Designing a minibinder for a Botrytis ketoreductase domain protein

The target is a ketoreductase (KR) domain-containing protein from Botrytis.

Target sequence: MAFVLRRLHSQFMVKVPKPTTSFEGKTSIITGGNTGLGFEAAKYYLELKASRVILACRSLDKADKAKLELEQTFAIREDIVETWQVDLPSYASVIEFFEKAKTLPRLDVMLLNAGILTKEYRVAEDNESTITVNVVSTFLIAFSLMPKLKETAKYFGTTPYMTVVSSDCTSLVISRNGKVMIHSNL

Starting binder sequence: MKSEYRKGNVRSEFDTSAEPPTLDIYYSDDEIKKPIIIRIQAQGLTEENAEALVDLFEEYNKKQ

Modelled complex:
Amino acid sequence: MAFVLRRLHSQFMVKVPKPTTSFEGKTSIITGGNTGLGFEAAKYYLELKASRVILACRSLDKADKAKLELEQTFAIREDIVETWQVDLPSYASVIEFFEKAKTLPRLDVMLLNAGILTKEYRVAEDNESTITVNVVSTFLIAFSLMPKLKETAKYFGTTPYMTVVSSDCTSLVISRNGKVMIHSNL
Amino acid sequence: MKSEYRKGNVRSEFDTSAEPPTLDIYYSDDEIKKPIIIRIQAQGLTEENAEALVDLFEEYNKKQ
Repeated sequence: MAFVLRRLHSQFMVKVPKPTTSFEGKTSIITGGNTGLGFEAAKYYLELKASRVILACRSLDKADKAKLELEQTFAIREDIVETWQVDLPSYASVIEFFEKAKTLPRLDVMLLNAGILTKEYRVAEDNESTITVNVVSTFLIAFSLMPKLKETAKYFGTTPYMTVVSSDCTSLVISRNGKVMIHSNL
Repeated sequence: MKSEYRKGNVRSEFDTSAEPPTLDIYYSDDEIKKPIIIRIQAQGLTEENAEALVDLFEEYNKKQ
């Protein structure tokens, strides 16, 4: 786990554009924002003065701890950092999450981590099923929030940015009518 | 190595020199002044499934 997160963290930090000025007024969502790549991304967005940073995590307890640390580090007294719950293996949780995100006034930046949770389910059983579910859920979120990104681009004249990080896309299969199908490598 | 793929309002650049490989998807239409950028960084990305993702994004946005 740790070496995978550090490798992704390095590439993410190196690949971040030099926008250079400000995230003021901008809203971001980060899945897995309580640790690793997501937590570092949250710090970066706050350094750039983002107006809303949403940590979307499976454990609200861990998300709340990360929120408090960020608020103390950046001396934040406003409700800039929010914690939302999303359990990627649960489609009901995923649907509830992206329906809530659709109600945001704007969404400028998303960081979606598909593969981070799969190690929690890599017992001797079927770890391909666990990886496939998280990948499907992550792309479902990405596709479902595309209208919010379009709305944000249209109304604010900005470029919304979505990053999807996954340790496994080998299960993606194109259907005959252009729809992507996820299947496990058995 | 970089390759480019286009479908409708969607253009993409697929780059295998990064680890993991990177797919940048650019979406624009008549109502959007600057493109929306979607970056996918994932192990197991190939030119084939990258183009499939672009097709899916284009189809989804065309319907809405």

Every structure and outcome here is computed, and none is a laboratory measurement.

1. With I38L in the binder's fourth strand, does the design hold onto the target as well as before? Prediction: no, it holds on far less well. Ile38 rests against the target's Met146 and Met162, whereas Leu38 yields no reliable model of the complex. Both are hydrophobic, so the site may need isoleucine's shape, whose branching near the backbone also suits strands. The starting design remains the template, the best design so far.

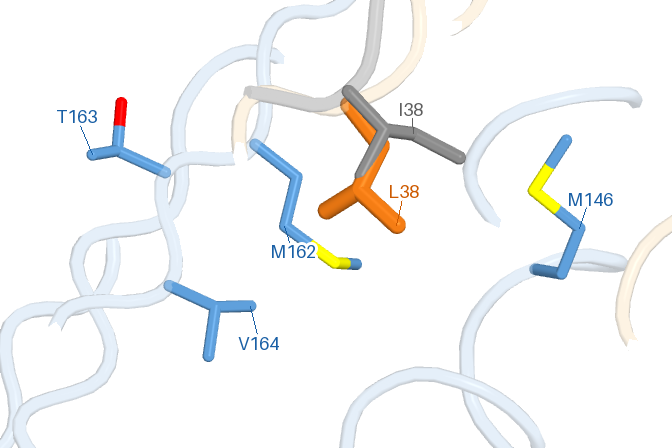
I38L on the template's pose near the target's Met146 and Met162, with the old side chain gray, the new one orange and target residues blue. Throughout, dashed lines are the polar contacts of just the one model drawn; some don't hold up in repeat predictions, and the text doesn't count them.

2. What would you expect from E59D, in the binder's first helix? Prediction: roughly unchanged binding. Neither Glu59 nor Asp59 keeps a lasting contact with the target, so shortening the side chain while keeping its charge probably matters little. The template stays.

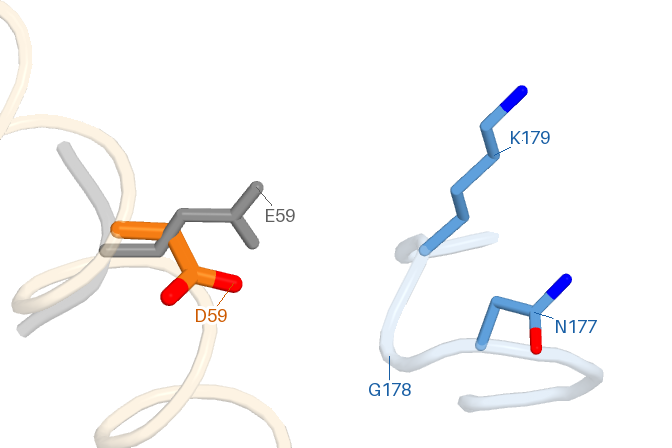
E59D with the target's Asn177, Gly178 and Lys179.

3. Does I36V, in the fourth strand, improve complementarity with the target? Prediction: yes, binding improves. Ile36 touches the target's Met146, Leu149, Lys150, Ala153 and Pro160, and Val36 keeps all but Ala153. The smaller branched side chain may settle more comfortably, though the contacts alone do not explain the gain. This design becomes the template.

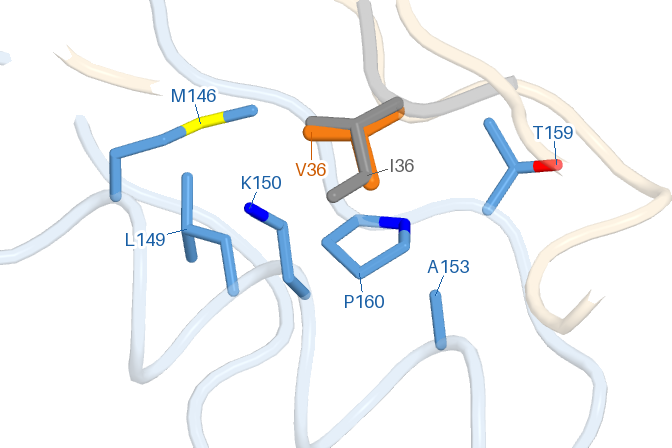
I36V among the target's Met146, Leu149, Lys150, Ala153 and Pro160.

4. Does a design with I37G, Q43I and E59W hold on as well as the template? Prediction: no, it holds on less well. In the fourth strand, Gly37 retains the backbone hydrogen bonds but gives up Ile37's packing on the target's Thr159 and Tyr161. In the following loop, Ile43 lacks Gln43's backbone bonds to the target's Ser166 and Cys169. Trp59 finds no steady partner. Either loss could contribute, and all these mutations are dropped.

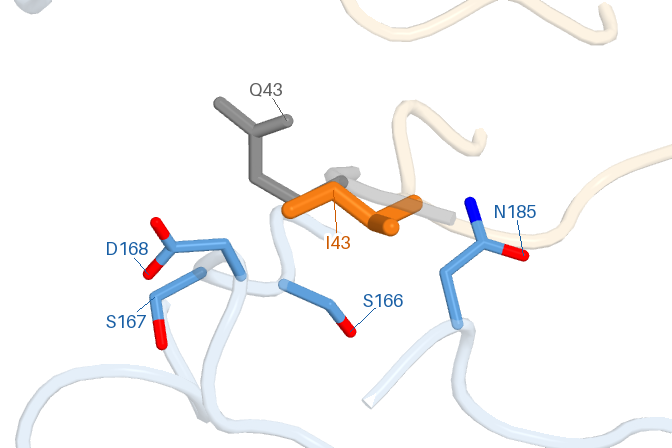
Q43I beside the target's Ser166, Ser167 and Asp168.

5. What would you expect from Q43Y alone? Prediction: about the same binding. Like Gln43, Tyr43 lies against the target's Ser167 and bonds to the backbone of Cys169, though the bond to Ser166 disappears. Since this loop position works largely through its backbone, it may have some freedom of side chain. The template keeps Gln43.

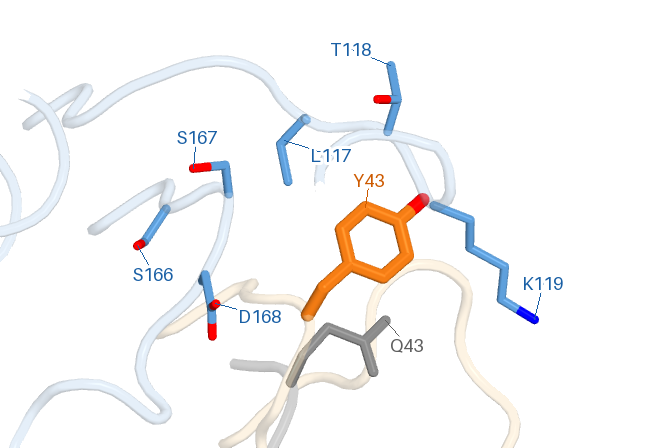
Q43Y near the target's Lys119, Ser166, Ser167 and Asp168.

6. Does P35N, in the loop before the fourth strand, improve the fit? Prediction: no, binding worsens greatly. Pro35 makes a backbone hydrogen bond to the target's Thr159, but with Asn35 the binder cannot be placed with confidence. Asparagine could in principle make that bond too, so proline's rigidity may be what lines up the strand. Pro35 stays.

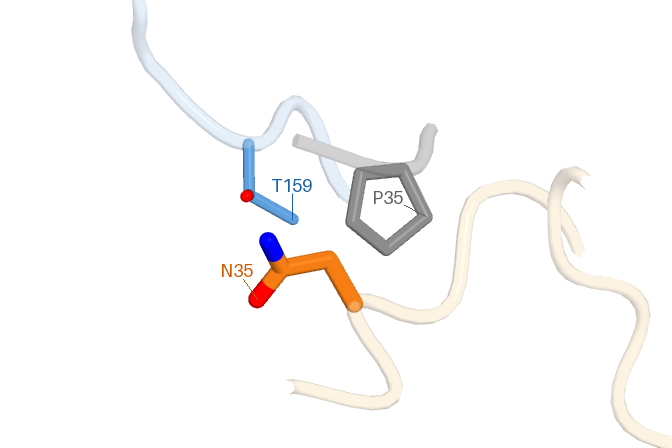
P35N laid onto the template's pose beside the target's Thr159.

7. With Y27S in the third strand, does the binder hold on as well as before? Prediction: no, its grip is much weaker. Tyr27 covers the target's Met146 and Lys150, while the Ser27 design has no dependable bound position. Serine is probably too small to replace a ring that shields methionine and the hydrocarbon stem of lysine. The mutation is discarded.

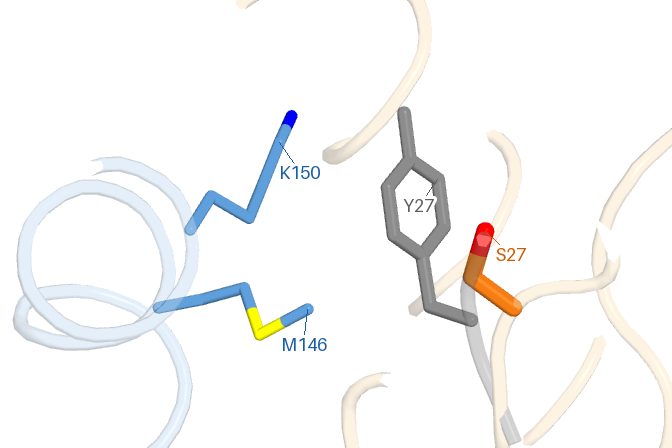
Y27S on the template's pose, with the target's Met146 and Lys150.

8. What would you expect from E59K in the first helix? Prediction: much weaker binding. Glu59 only grazes the target's Arg176, Lys59 makes no steady contact, and the binder shifts on the target. Reversing the charge near an arginine may be unfavorable, which would fit the tolerance of aspartate, but so faint a contact hardly explains so large a drop. Glu59 stays.

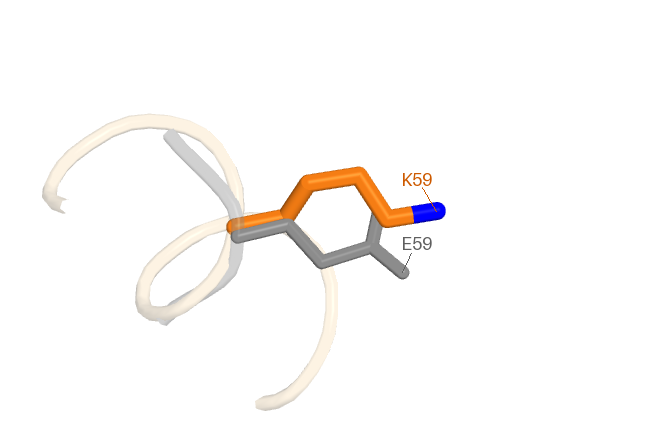
E59K with the old binder laid onto the new pose, and no target residue close enough to draw.

9. Do E31Y, V36A and R39S together improve complementarity? Prediction: no, binding worsens sharply. In the template, the loop residue Glu31 forms a salt bridge with the target's Lys154, Val36 nestles against Met146 and Leu149, and Arg39, on the fourth strand, reaches the target's Tyr161 and Thr163. The mutations remove charges and trim packing, and no credible complex emerges. Their effects cannot be separated, and none is kept.

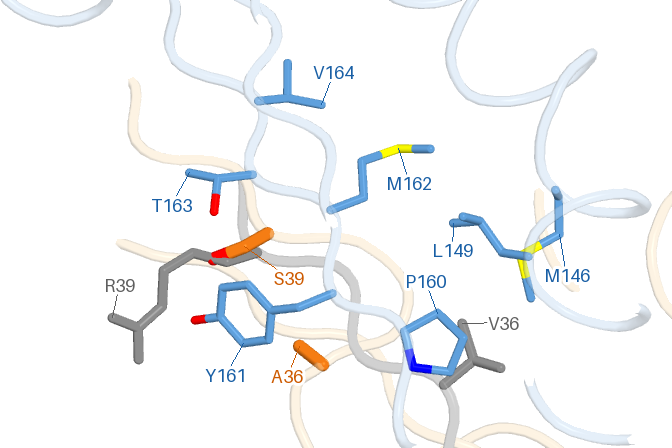
R39S and V36A on the template's pose, near the target's Met146, Leu149, Tyr161 and Thr163.

10. With Y60E in the first helix, does the binder hold on as well as before? Prediction: yes, about as well. Tyr60 leans on the target's Phe143, and so does Glu60, presumably through its hydrocarbon stem. An aromatic ring seems optional here, but without a gain the template is unchanged.

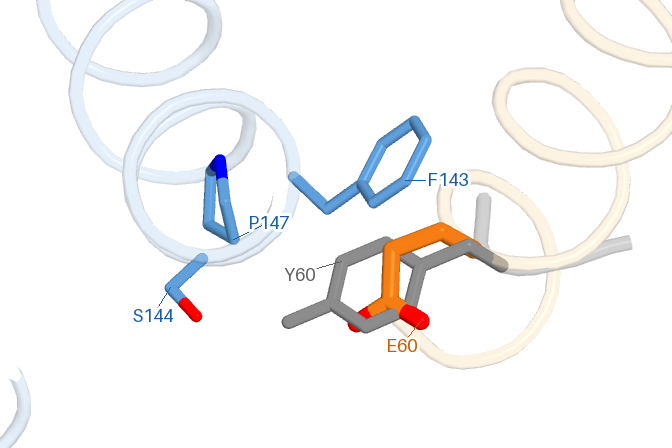
Y60E beside the target's Phe143, Ser144 and Pro147.

11. What would you expect from combining V36L, I38F and L53V? Prediction: far weaker binding. Val36 and Ile38 share the target's Met146, while Leu53, in the first helix, meets the target's Phe139 and Ile174. After the changes, the binder's placement is uncertain. Larger strand residues might crowd the interface and a shorter helix residue might leave a gap, but no mutation is isolated. The template stays.

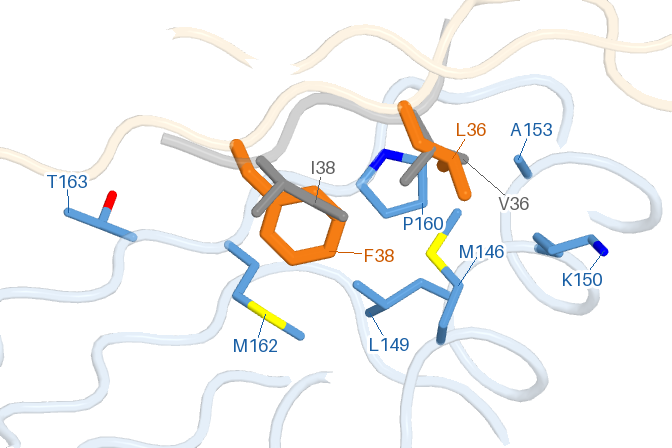
V36L and I38F on the template's pose, near the target's Met146, Leu149 and Met162.

12. Do A42M, N49Q and N61I together improve the fit? Prediction: yes, binding improves greatly. On the fourth strand, Met42 keeps Ala42's contacts with the target's Ser166 and Cys169 and extends to Phe139. In the first helix, Asn49 only brushes Cys169, whereas the longer Gln49 hydrogen bonds to the backbone of the target's Cys169 and Leu172. Ile61 trades Asn61's hydrogen bond to the target's Lys150 for packing on Met146 and Lys150. That lysine now also hydrogen bonds to the binder's Tyr27 and forms salt bridges with its Asp29 and Glu31. Extra hydrophobic burial and polar pairing plausibly share the credit, and the whole set enters the template.

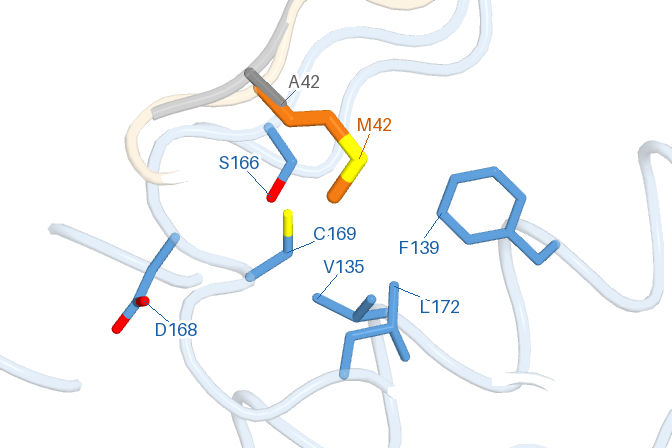
A42M among the target's Phe139, Ser166, Cys169 and Leu172.

13. With I38Q, does the design hold on as well as the template? Prediction: no, it holds on far less well. Ile38 still sits against the target's Met146 and Met162, and Gln38 gives no trustworthy complex. A polar amide is probably a poor partner for methionines, and, like leucine, glutamine lacks isoleucine's branching near the backbone. Ile38 stays.

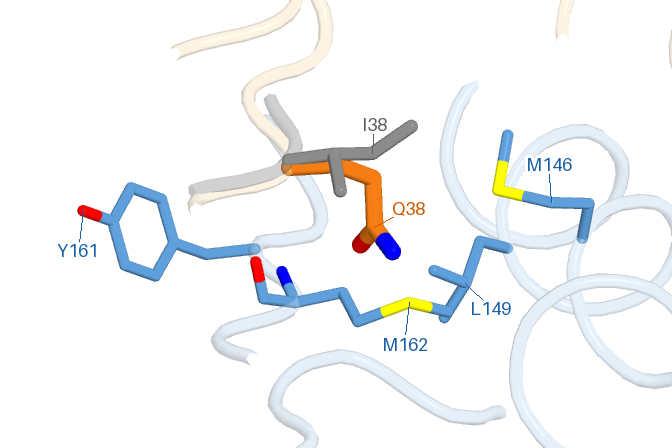
I38Q laid onto the template's pose near the target's Met146 and Met162.

14. What would you expect from P35L, I37Y and F57W together? Prediction: much weaker binding. Leu35 loses Pro35's backbone bond to the target's Thr159. Tyr37 still touches the target's Tyr161 but loses Ile37's packing on Thr159 and backbone bond to Pro160. In the helix, Trp57 adds the target's Ala142 and Met162 to Phe57's partners, Phe143 and Met146, while the binder's Tyr27 lets go of Lys150. Fraying at the strand's start would fit the P35N result, though the blame cannot be assigned. None is kept.

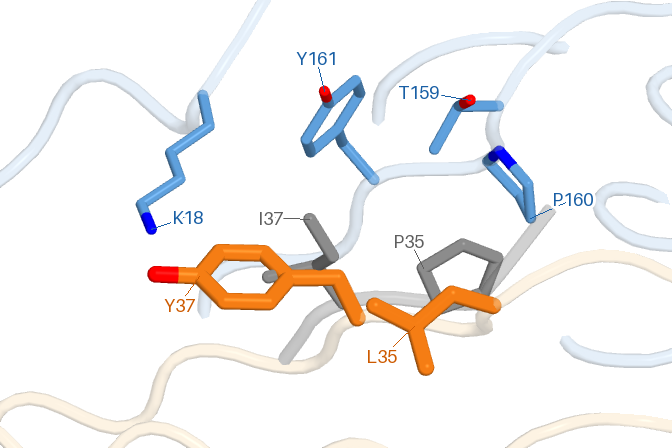
I37Y and P35L beside the target's Thr159, Pro160 and Tyr161.

15. Does Q49G, in the first helix, improve complementarity? Prediction: no, binding worsens. Gln49 bonds to the backbone of the target's Cys169 and Leu172 and packs on Leu172, whereas Gly49 merely skims Ile174. The binder's Met42 also loses Cys169. Removing the side chain probably loosens this end of the interface, so Gln49 stays.

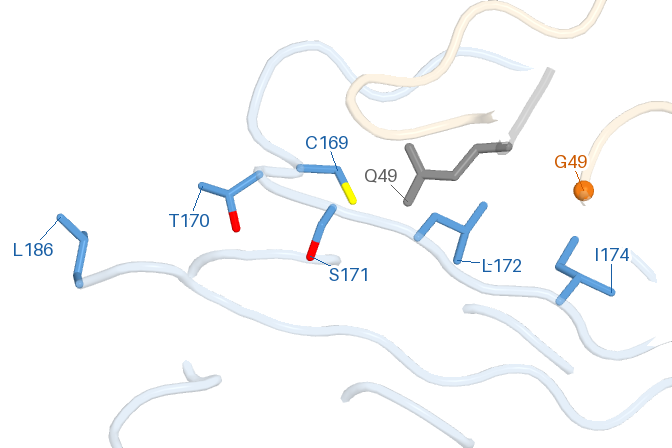
Q49G near the target's Cys169, Leu172 and Ile174.

16. With Q49E, does the binder hold on as well as before? Prediction: no, it holds on less well. Glu49 keeps Gln49's packing and hydrogen bond with the target's Leu172, but loses the bond to Cys169, as does the binder's Gln43. Glutamine's amide can donate a hydrogen bond to a backbone carbonyl and charged glutamate cannot, which may explain the difference. The template is unchanged.

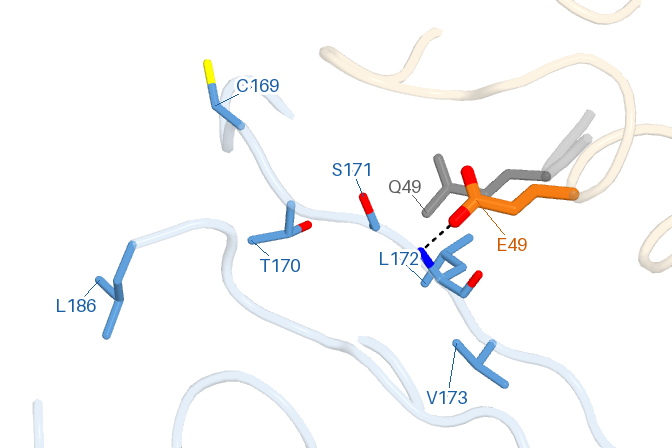
Q49E near the target's Cys169, Ser171 and Leu172.

The best design overall is design 12, carrying I36V, A42M, N49Q and N61I. It is predicted to bind far better than the starting design, with a confidently modelled interface.

Final binder sequence: MKSEYRKGNVRSEFDTSAEPPTLDIYYSDDEIKKPVIIRIQMQGLTEEQAEALVDLFEEYIKKQ

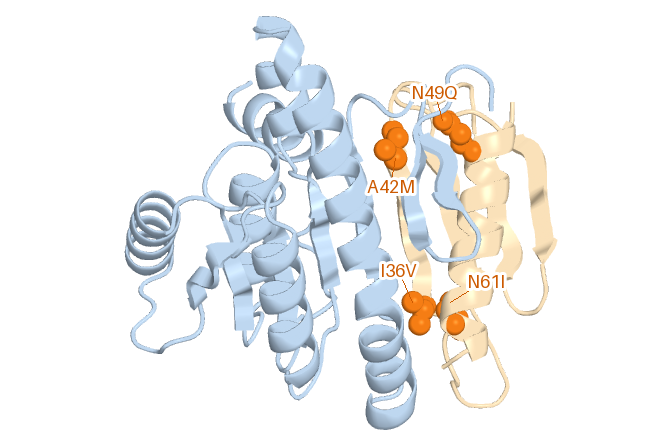
The final complex, with the target pale blue, the binder pale orange and side chains that differ from the start as orange spheres.

The predictions favor a binder whose fourth strand pairs backbone to backbone with the target from Pro160 to Ser166, entered through a rigid Pro35. They favor closely fitted hydrophobic side chains along it: a compact Val36, and Ile38 against the target's Met146 and Met162. The binder's Ile40, Leu53, Leu56 and Phe57 cover the target's Phe139 and Phe143, and Met42 and Ile61 add packing, although their benefit appears only in combination with Gln49.

Among polar contacts, the predictions favor a long, neutral amide at binder position 49, facing the backbone of the target's Cys169 and Leu172, and a ring at position 27 beside the target's Lys150, with acidic residues nearby. Binder position 43 tolerates tyrosine, 59 aspartate and 60 glutamate. The changes they argue against in the binder are leucine or glutamine at 38, replacing Pro35, shrinking Tyr27, glycine or glutamate at 49, and lysine at 59.